# Antibody Fv variants against a YlxR domain-containing protein

The surface covered by this antibody Fv was a largely helical face of a YlxR domain-containing protein from Actinomycetes, together with adjoining strand and loop residues. It combined aliphatic side chains with acidic groups and several arginines.

Target sequence: MTDLPSDGRSPRSHAGRRTCVGCRRRGERSALLRVVAVADEARPGTSRVVPDLRKRLPGRGAWLHPDADCLDKAVARRAFGRALRTADQLDLDEVVATVEALQGENSKDAEATVVAADRRKRVQR

Starting design: VH: QVQLVQSGAEVKKPGASVKVSCKASGYTLTVSIMHWVRQAPGQGLEWMGRIFVRINDSKYAPRLQDRVTMTRDTSTSTVYMELSSLRSEDTAVYYCARFPLYVNDNEGTLDYWGQGTTVTVSS VL: DVVMTQSPLSLPVTLGQPASISCKSSQSLLTPYGDNDLNWFQQRPGQSPRRLIYKVSNRASGVPDRFSGSGSGTDFTLKISRVEAEDVGVYYCMQDLEYPWTFGQGTRLEIK

Modelled complex:
Amino acid sequence: MTDLPSDGRSPRSHAGRRTCVGCRRRGERSALLRVVAVADEARPGTSRVVPDLRKRLPGRGAWLHPDADCLDKAVARRAFGRALRTADQLDLDEVVATVEALQGENSKDAEATVVAADRRKRVQR
Amino acid sequence: QVQLVQSGAEVKKPGASVKVSCKASGYTLTVSIMHWVRQAPGQGLEWMGRIFVRINDSKYAPRLQDRVTMTRDTSTSTVYMELSSLRSEDTAVYYCARFPLYVNDNEGTLDYWGQGTTVTVSS
Amino acid sequence: DVVMTQSPLSLPVTLGQPASISCKSSQSLLTPYGDNDLNWFQQRPGQSPRRLIYKVSNRASGVPDRFSGSGSGTDFTLKISRVEAEDVGVYYCMQDLEYPWTFGQGTRLEIK
């Protein structure tokens, strides 16, 4: 229950937060990877799950913490198909590659910025 | 046709290590998560851990975490499981089993299994 | 860890008769998407385990329709409508909701 913000400020609990399809915890949109399903015209019955780094692609999105643990959970639970509302076979190659890249950056960045850790969270792991 | 072929039987002494291989064919190794499951003589199945091959990320059963390592060599389409500090209770058949990465809702967990590798730990 | 408990552990069945195996989990296997992370495997004598059923009731490719699964939450059942000689083996339930993945103890099905 949020109790500190001023009266003139609408609760932003849903506007800036989304549920990760892996761990099912809510996170800030800025900390989550948005993905969308794009039909693969060369492979009928298959959709590509496309990373939407700028969060601007049209259509239904799914949201994922860009780390191996949440990706693993989402894959194991077939969460992408349900969250994206498609029965197509899903090609996850671009999402997996993106998580691989972002996880490497997060480890490197986390090590480099630990000095200011307490006051400025950010950090993904 | 998907096939997982494991390395041959091993006999080890307590305190040694064993490294079991699992060679995949009929699909591209990196589009899978490889799990390892063992079965002691006359006993049930015990999950040991898994490697998410593409990103080279591993998770292990807590009881084995200190002694198990899973690796892969994508150039030979092979994953490995190494168990160190062997004890007699590690005597078992060790299986690799595939979790396919790109499946529709009609596909399930652990769809193909290797033939098993018998590891015997005896003094 | 999620504890998976099967019963019975030994199941002698007359050829052509039905068989039923119970699997109970120590916590709910229900996912946020409304399905349950419960699977069944068959291990024939001398063979590797074979996937039979995933997500409670979905038969894997090549599994005869005499096998069916049901249940939700913590209580699950595998049924064989008419047992055949080739069904001899050990049957395991497995949860894949959370690591470590865990199996039931196994149910040995035998023709009496």

All structures were computer models, and every effect on binding was predicted from them rather than measured. Residues are numbered sequentially along each chain, not by an antibody convention. Each design was built on, and compared with, the best one so far, called the template.

## 1. Heavy-chain Tyr102Leu

Heavy-chain Tyr102Leu was predicted to be neutral for binding. In the starting design, this CDR-H3 tyrosine lay against target Leu92 and Asp93 and hydrogen-bonded to the aspartate. Leucine, which has no hydroxyl to offer, rested against target Asp91 instead. Either the hydrogen bond was worth little or the new contact made up for it. The starting design remained the template.

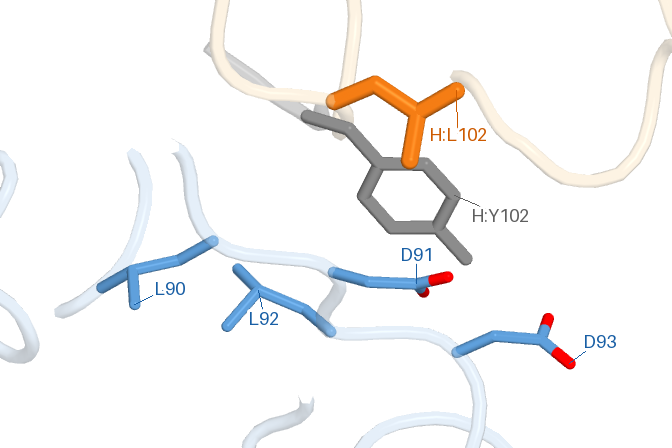
Heavy-chain Tyr102Leu, with the old side chain in gray, the new one in orange, and target Leu90, Asp91, Leu92 and Asp93 in blue. In every panel, a dashed line is a polar contact in that particular model; the text counts only contacts that most of the models share.

## 2. Heavy-chain Ile55Leu

Put simply, heavy-chain Ile55Leu was predicted to make the Fv stick to the target more tightly. The CDR-H2 isoleucine had touched target Ala68 and Glu100. Leucine kept those contacts and also reached Val96 and Val99. It branches one carbon farther from the backbone, which may have let it fit this nonpolar helical surface more closely.

Elsewhere, heavy-chain Tyr102 gained a hydrogen bond to target Asp91, and light-chain Lys55 came against target Arg78. This design became the template.

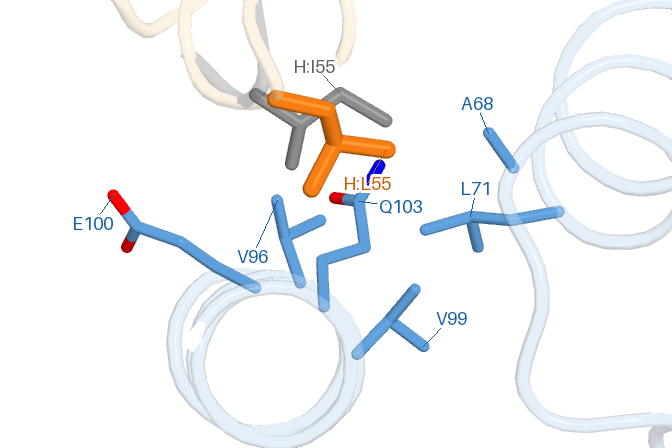
Heavy-chain Ile55Leu among target Ala68, Leu71, Val96, Val99, Glu100 and Gln103.

## 3. Light-chain Tyr99Lys

Light-chain Tyr99Lys likely left complex formation unaffected, according to the prediction. The CDR-L3 tyrosine had leaned on target Asp72 and hydrogen-bonded to it, whereas lysine formed a salt bridge with the same residue. Charged groups must shed water to pair, which may explain why the exchange brought no advantage. The substitution was not kept.

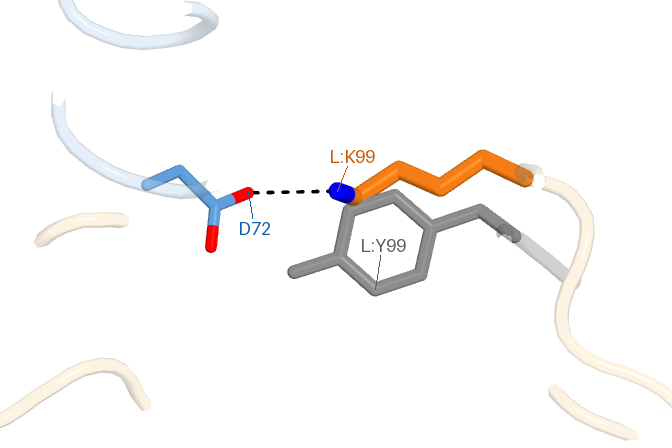
Light-chain Tyr99Lys beside target Asp72.

## 4. Heavy-chain Phe99Leu/Tyr102Ser

With heavy-chain Phe99Leu/Tyr102Ser, computed affinity matched that of the template. In CDR-H3, Phe99 had covered target Val75 and Ala76, while leucine only grazed these and Arg78. Tyr102 had lain along target Asp91, Leu92 and Asp93, hydrogen-bonding to the aspartates, while serine just skimmed Gln89, Leu90 and Asp91.

New hydrogen bonds appeared between the backbones of heavy-chain Val103 and target Leu90, and between the backbone of heavy-chain Gly108 and target Arg78. These may have offset the loss of the aromatic rings. Neither substitution was carried forward.

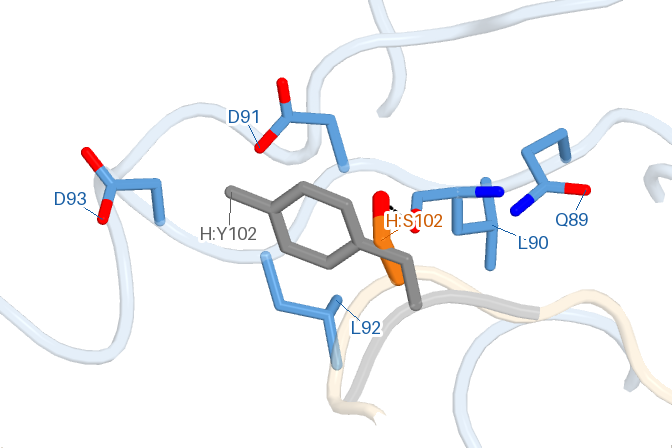
Heavy-chain Tyr102Ser alongside the target stretch from Gln89 to Asp93.

## 5. Heavy-chain Phe52Asp

Heavy-chain Phe52Asp was predicted to be strongly unfavorable for binding. The CDR-H2 phenylalanine had sat on target Leu71, Asp72 and Val96. The variant could not be placed reliably on the target, so its contacts were unknown. A plausible explanation is that aspartate removed a broad nonpolar contact while bringing a negative charge toward target Asp72. The template kept its phenylalanine.

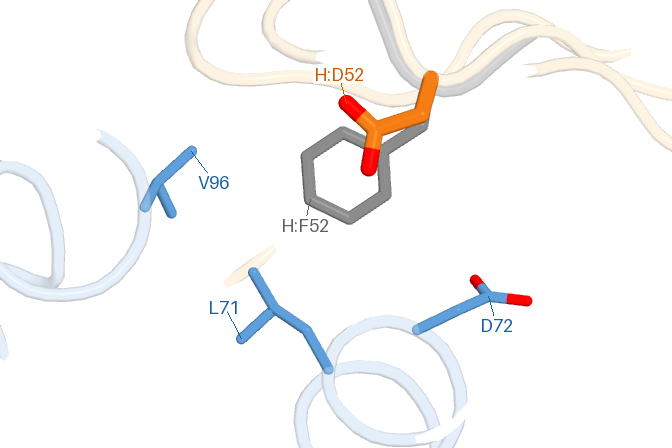
Heavy-chain Phe52Asp laid onto the template's pose, with target Leu71, Asp72 and Val96.

## 6. Heavy-chain Asn106Tyr

In short, heavy-chain Asn106Tyr was expected to leave the Fv sticking to the target just as before. The CDR-H3 asparagine had only brushed target Arg78, and tyrosine found no consistent partner. The larger side chain apparently had no target surface to settle on, and it was not adopted.

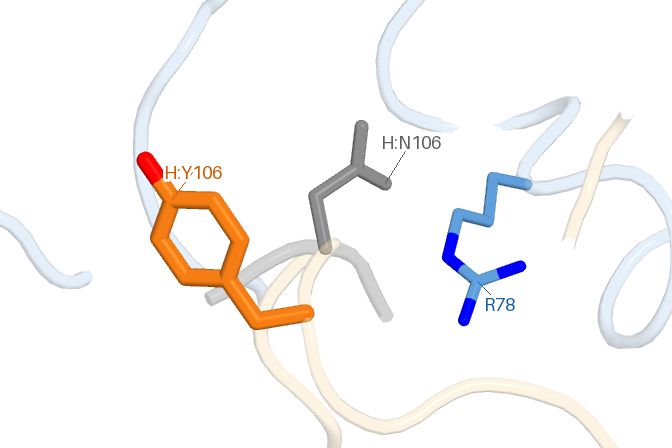
Heavy-chain Asn106Tyr shown with target Arg78.

## 7. Heavy-chain Tyr102Ile

Heavy-chain Tyr102Ile likely had no effect on complex formation, as modelled. Isoleucine lay against target Gln89 and Asp91, giving up the tyrosine's contact with Leu92 and its hydrogen bonds to Asp91 and Asp93. Together with the leucine and serine variants, this suggested that those bonds added little, perhaps because water could satisfy the aspartates equally well. The template was unchanged.

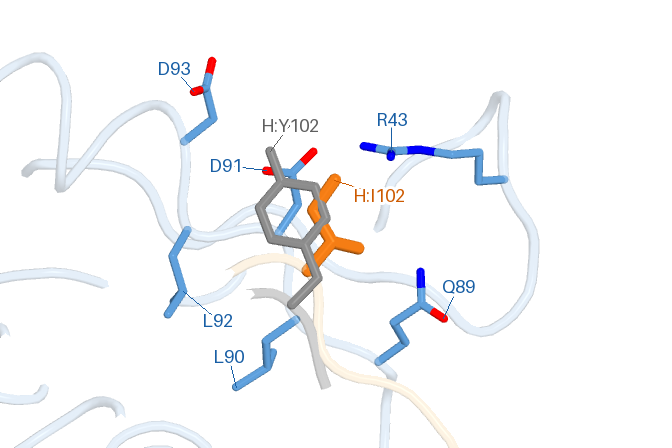
Heavy-chain Tyr102Ile with target Arg43 and the stretch from Gln89 to Asp93.

## 8. Light-chain Tyr54Lys

The light-chain Tyr54Lys variant had a predicted affinity about level with the template's. This framework tyrosine had made only glancing contact with target Arg78, and lysine put a positive charge near that arginine. Both side chains are long and flexible, so they may have had room to ease the repulsion. Tyrosine was retained.

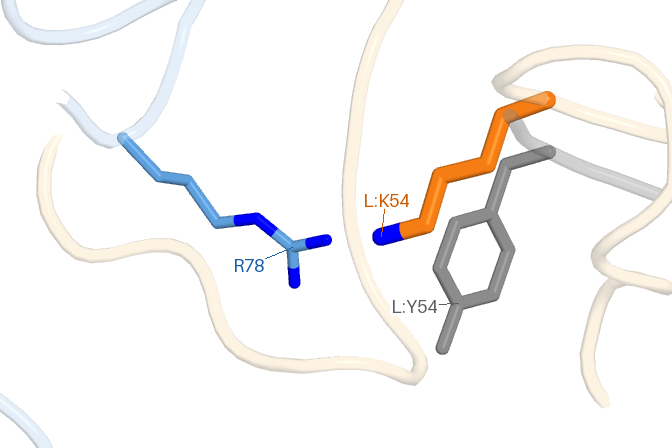
Light-chain Tyr54Lys near target Arg78.

## 9. Light-chain Tyr99Asp

Light-chain Tyr99Asp was computed to be neutral for binding. The tyrosine's hydrogen bond to target Asp72 gave way to a close approach of negative charges, and light-chain Tyr33 lost its hydrogen bonds to target Arg24 and the Val21 backbone.

Meanwhile, heavy-chain Arg50 and Lys59 closed in on target Asp72, heavy-chain Ile33 met target Val75, and heavy-chain Asp57 no longer sat close to target Asp69. These adjustments may have balanced the losses. Light-chain position 99 had thus tolerated either charge, and the template stayed as it was.

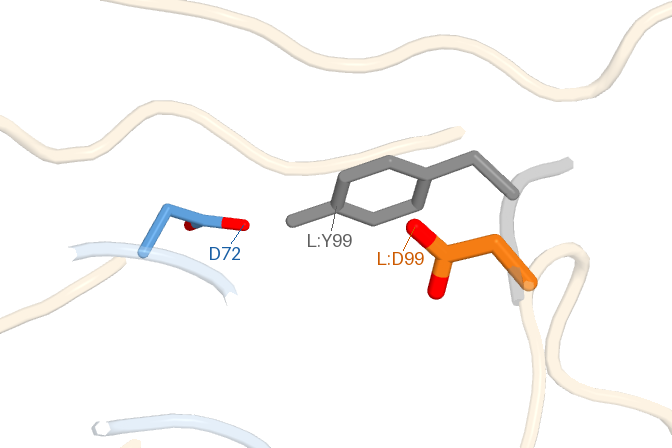
Light-chain Tyr99Asp beside target Asp72.

## 10. Heavy-chain Leu55Lys/Glu107Arg

Put simply, heavy-chain Leu55Lys/Glu107Arg was predicted to make the Fv stick far less tightly. Leu55 had nestled against target Ala68, Val96, Val99 and Glu100, while Glu107 in CDR-H3 had scarcely reached target Arg78. No dependable arrangement of the new complex emerged.

Lysine may have been a poor match for the valines despite the nearby glutamate, and arginine may have been repelled by target Arg78. The loss could not be assigned to either substitution alone, and both were dropped.

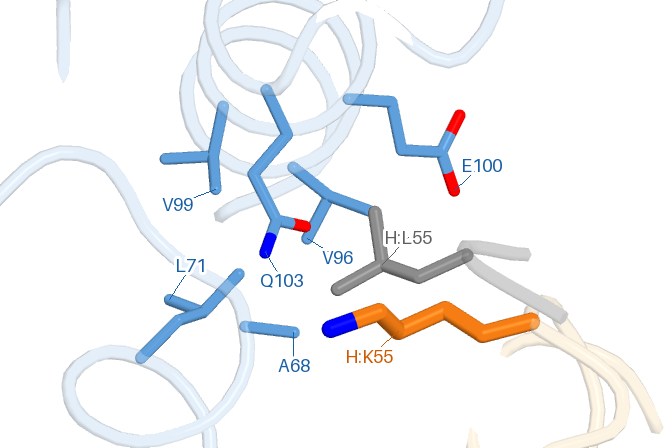
Heavy-chain Leu55Lys with target Ala68, Leu71, Val96, Val99, Glu100 and Gln103.

## 11. Heavy-chain Gly108Pro/Thr109Ser

In the prediction, heavy-chain Gly108Pro/Thr109Ser likely left complex formation unaffected. Both original CDR-H3 residues had lightly touched target Arg78. Proline pressed against it more fully, while serine made no lasting target contact. At the same time, light-chain Lys55 came away from target Arg78, and light-chain Tyr33 lost its hydrogen bond to target Arg24. Gains and losses appeared to cancel, and the pair was not kept.

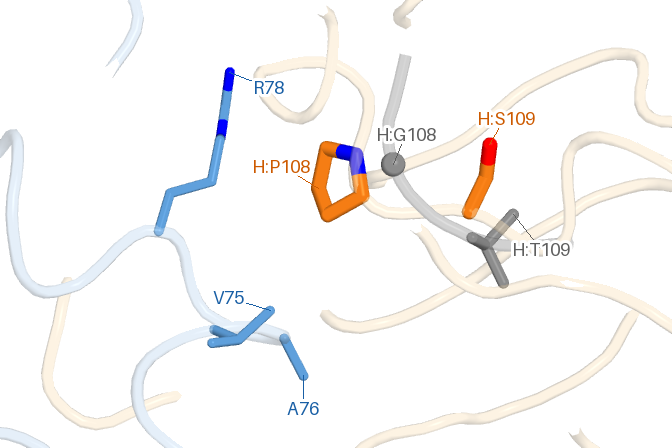
Heavy-chain Gly108Pro/Thr109Ser with target Val75, Ala76 and Arg78.

## 12. Heavy-chain Val31Gly

With heavy-chain Val31Gly, modelled affinity was about equal to the template's. The CDR-H1 valine had made marginal contact with target Asp93, and glycine made none that persisted, so the valine seemed to contribute little. Heavy-chain Tyr102 also lost its packing and hydrogen bond with target Asp91 at no evident cost. The template kept valine.

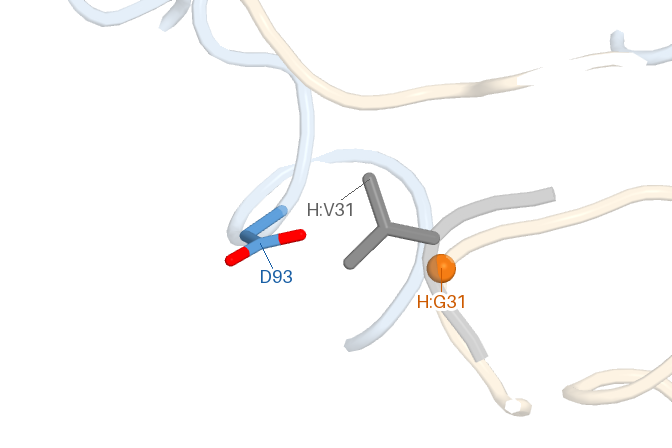
Heavy-chain Val31Gly shown with target Asp93.

## 13. Heavy-chain Val31Lys/light-chain Thr31Asn

Heavy-chain Val31Lys/light-chain Thr31Asn was predicted to be favorable for binding. Where valine had hardly reached target Asp93, the longer, positively charged lysine formed a salt bridge. In CDR-L1, threonine had lacked a regular partner, but asparagine lay against target Arg77, and neighboring light-chain Pro32 joined it there.

Either the charge pairing or the added packing could have helped, and no variant separated them. Both substitutions passed into the new template.

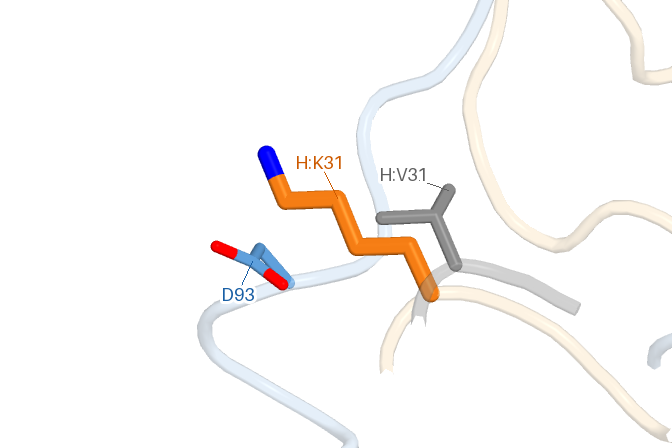
Heavy-chain Val31Lys beside target Asp93.

## 14. Heavy-chain Ile33Asp/Arg50Lys

In short, heavy-chain Ile33Asp/Arg50Lys was expected to make the Fv hold the target much less tightly. Ile33 in CDR-H1 had only just touched target Asp72, and aspartate placed a like charge beside it. In CDR-H2, lysine preserved the salt bridge that Arg50 had made with that same target residue.

The Fv also shifted. Heavy-chain Arg54 and Leu55 lost their packing against target Glu100 and Val99, respectively, and light-chain Lys55 lost a hydrogen bond to the target Ala76 backbone, although heavy-chain Tyr102 gained contact with target Leu90 and Leu92. Repulsion may have driven the shift, but a cost from replacing the arginine could not be excluded. Neither substitution was kept.

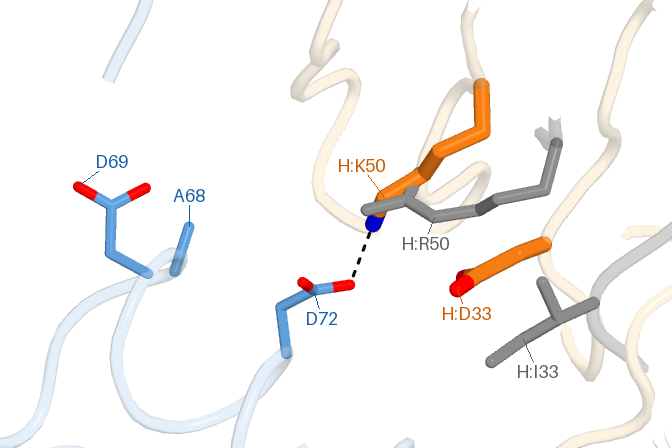
Heavy-chain Ile33Asp/Arg50Lys with target Ala68, Asp69 and Asp72.

## The resulting design and what the target favored

The best design overall was design 13, which carried heavy-chain Val31Lys/Ile55Leu and light-chain Thr31Asn. Its interface was modelled with confidence, and its predicted binding was far better than that of the starting design.

Final design: VH: QVQLVQSGAEVKKPGASVKVSCKASGYTLTKSIMHWVRQAPGQGLEWMGRIFVRLNDSKYAPRLQDRVTMTRDTSTSTVYMELSSLRSEDTAVYYCARFPLYVNDNEGTLDYWGQGTTVTVSS VL: DVVMTQSPLSLPVTLGQPASISCKSSQSLLNPYGDNDLNWFQQRPGQSPRRLIYKVSNRASGVPDRFSGSGSGTDFTLKISRVEAEDVGVYYCMQDLEYPWTFGQGTRLEIK

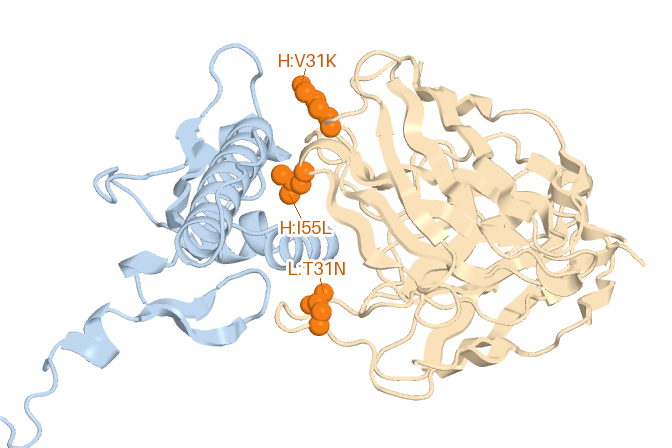
The whole final complex, with the target in pale blue, the binder in pale orange, and side chains that differ from the start as orange spheres.

The predictions favored a nonpolar CDR-H2 core, with heavy-chain Phe52 over target Leu71 and Val96, and leucine rather than isoleucine at heavy-chain position 55, reaching target Val96 and Val99. Around this core, the best design met acidic groups with positive side chains: heavy-chain Lys31, Arg50, Arg54 and Lys59 paired with target Asp93, Asp72, Glu100 and Asp69, respectively. The separate worth of these salt bridges was not established.

The light chain covered the target's arginines with polar, aromatic and acidic residues. Light-chain Asn31, Pro32 and Tyr33 gathered around target Arg77, that tyrosine also hydrogen-bonded to target Arg24, and light-chain Asp35 paired with target Arg82. By contrast, light-chain position 99 and the CDR-H3 positions tried, especially heavy-chain 102, accepted quite different side chains with little predicted effect.

The predictions argued most directly against aspartate at heavy-chain position 52. They also disfavored the paired substitutions that put lysine at heavy-chain 55 with arginine at 107, or aspartate at heavy-chain 33 with lysine at 50. Overall, they favored keeping charge out of the nonpolar core and placing complementary charges around its rim.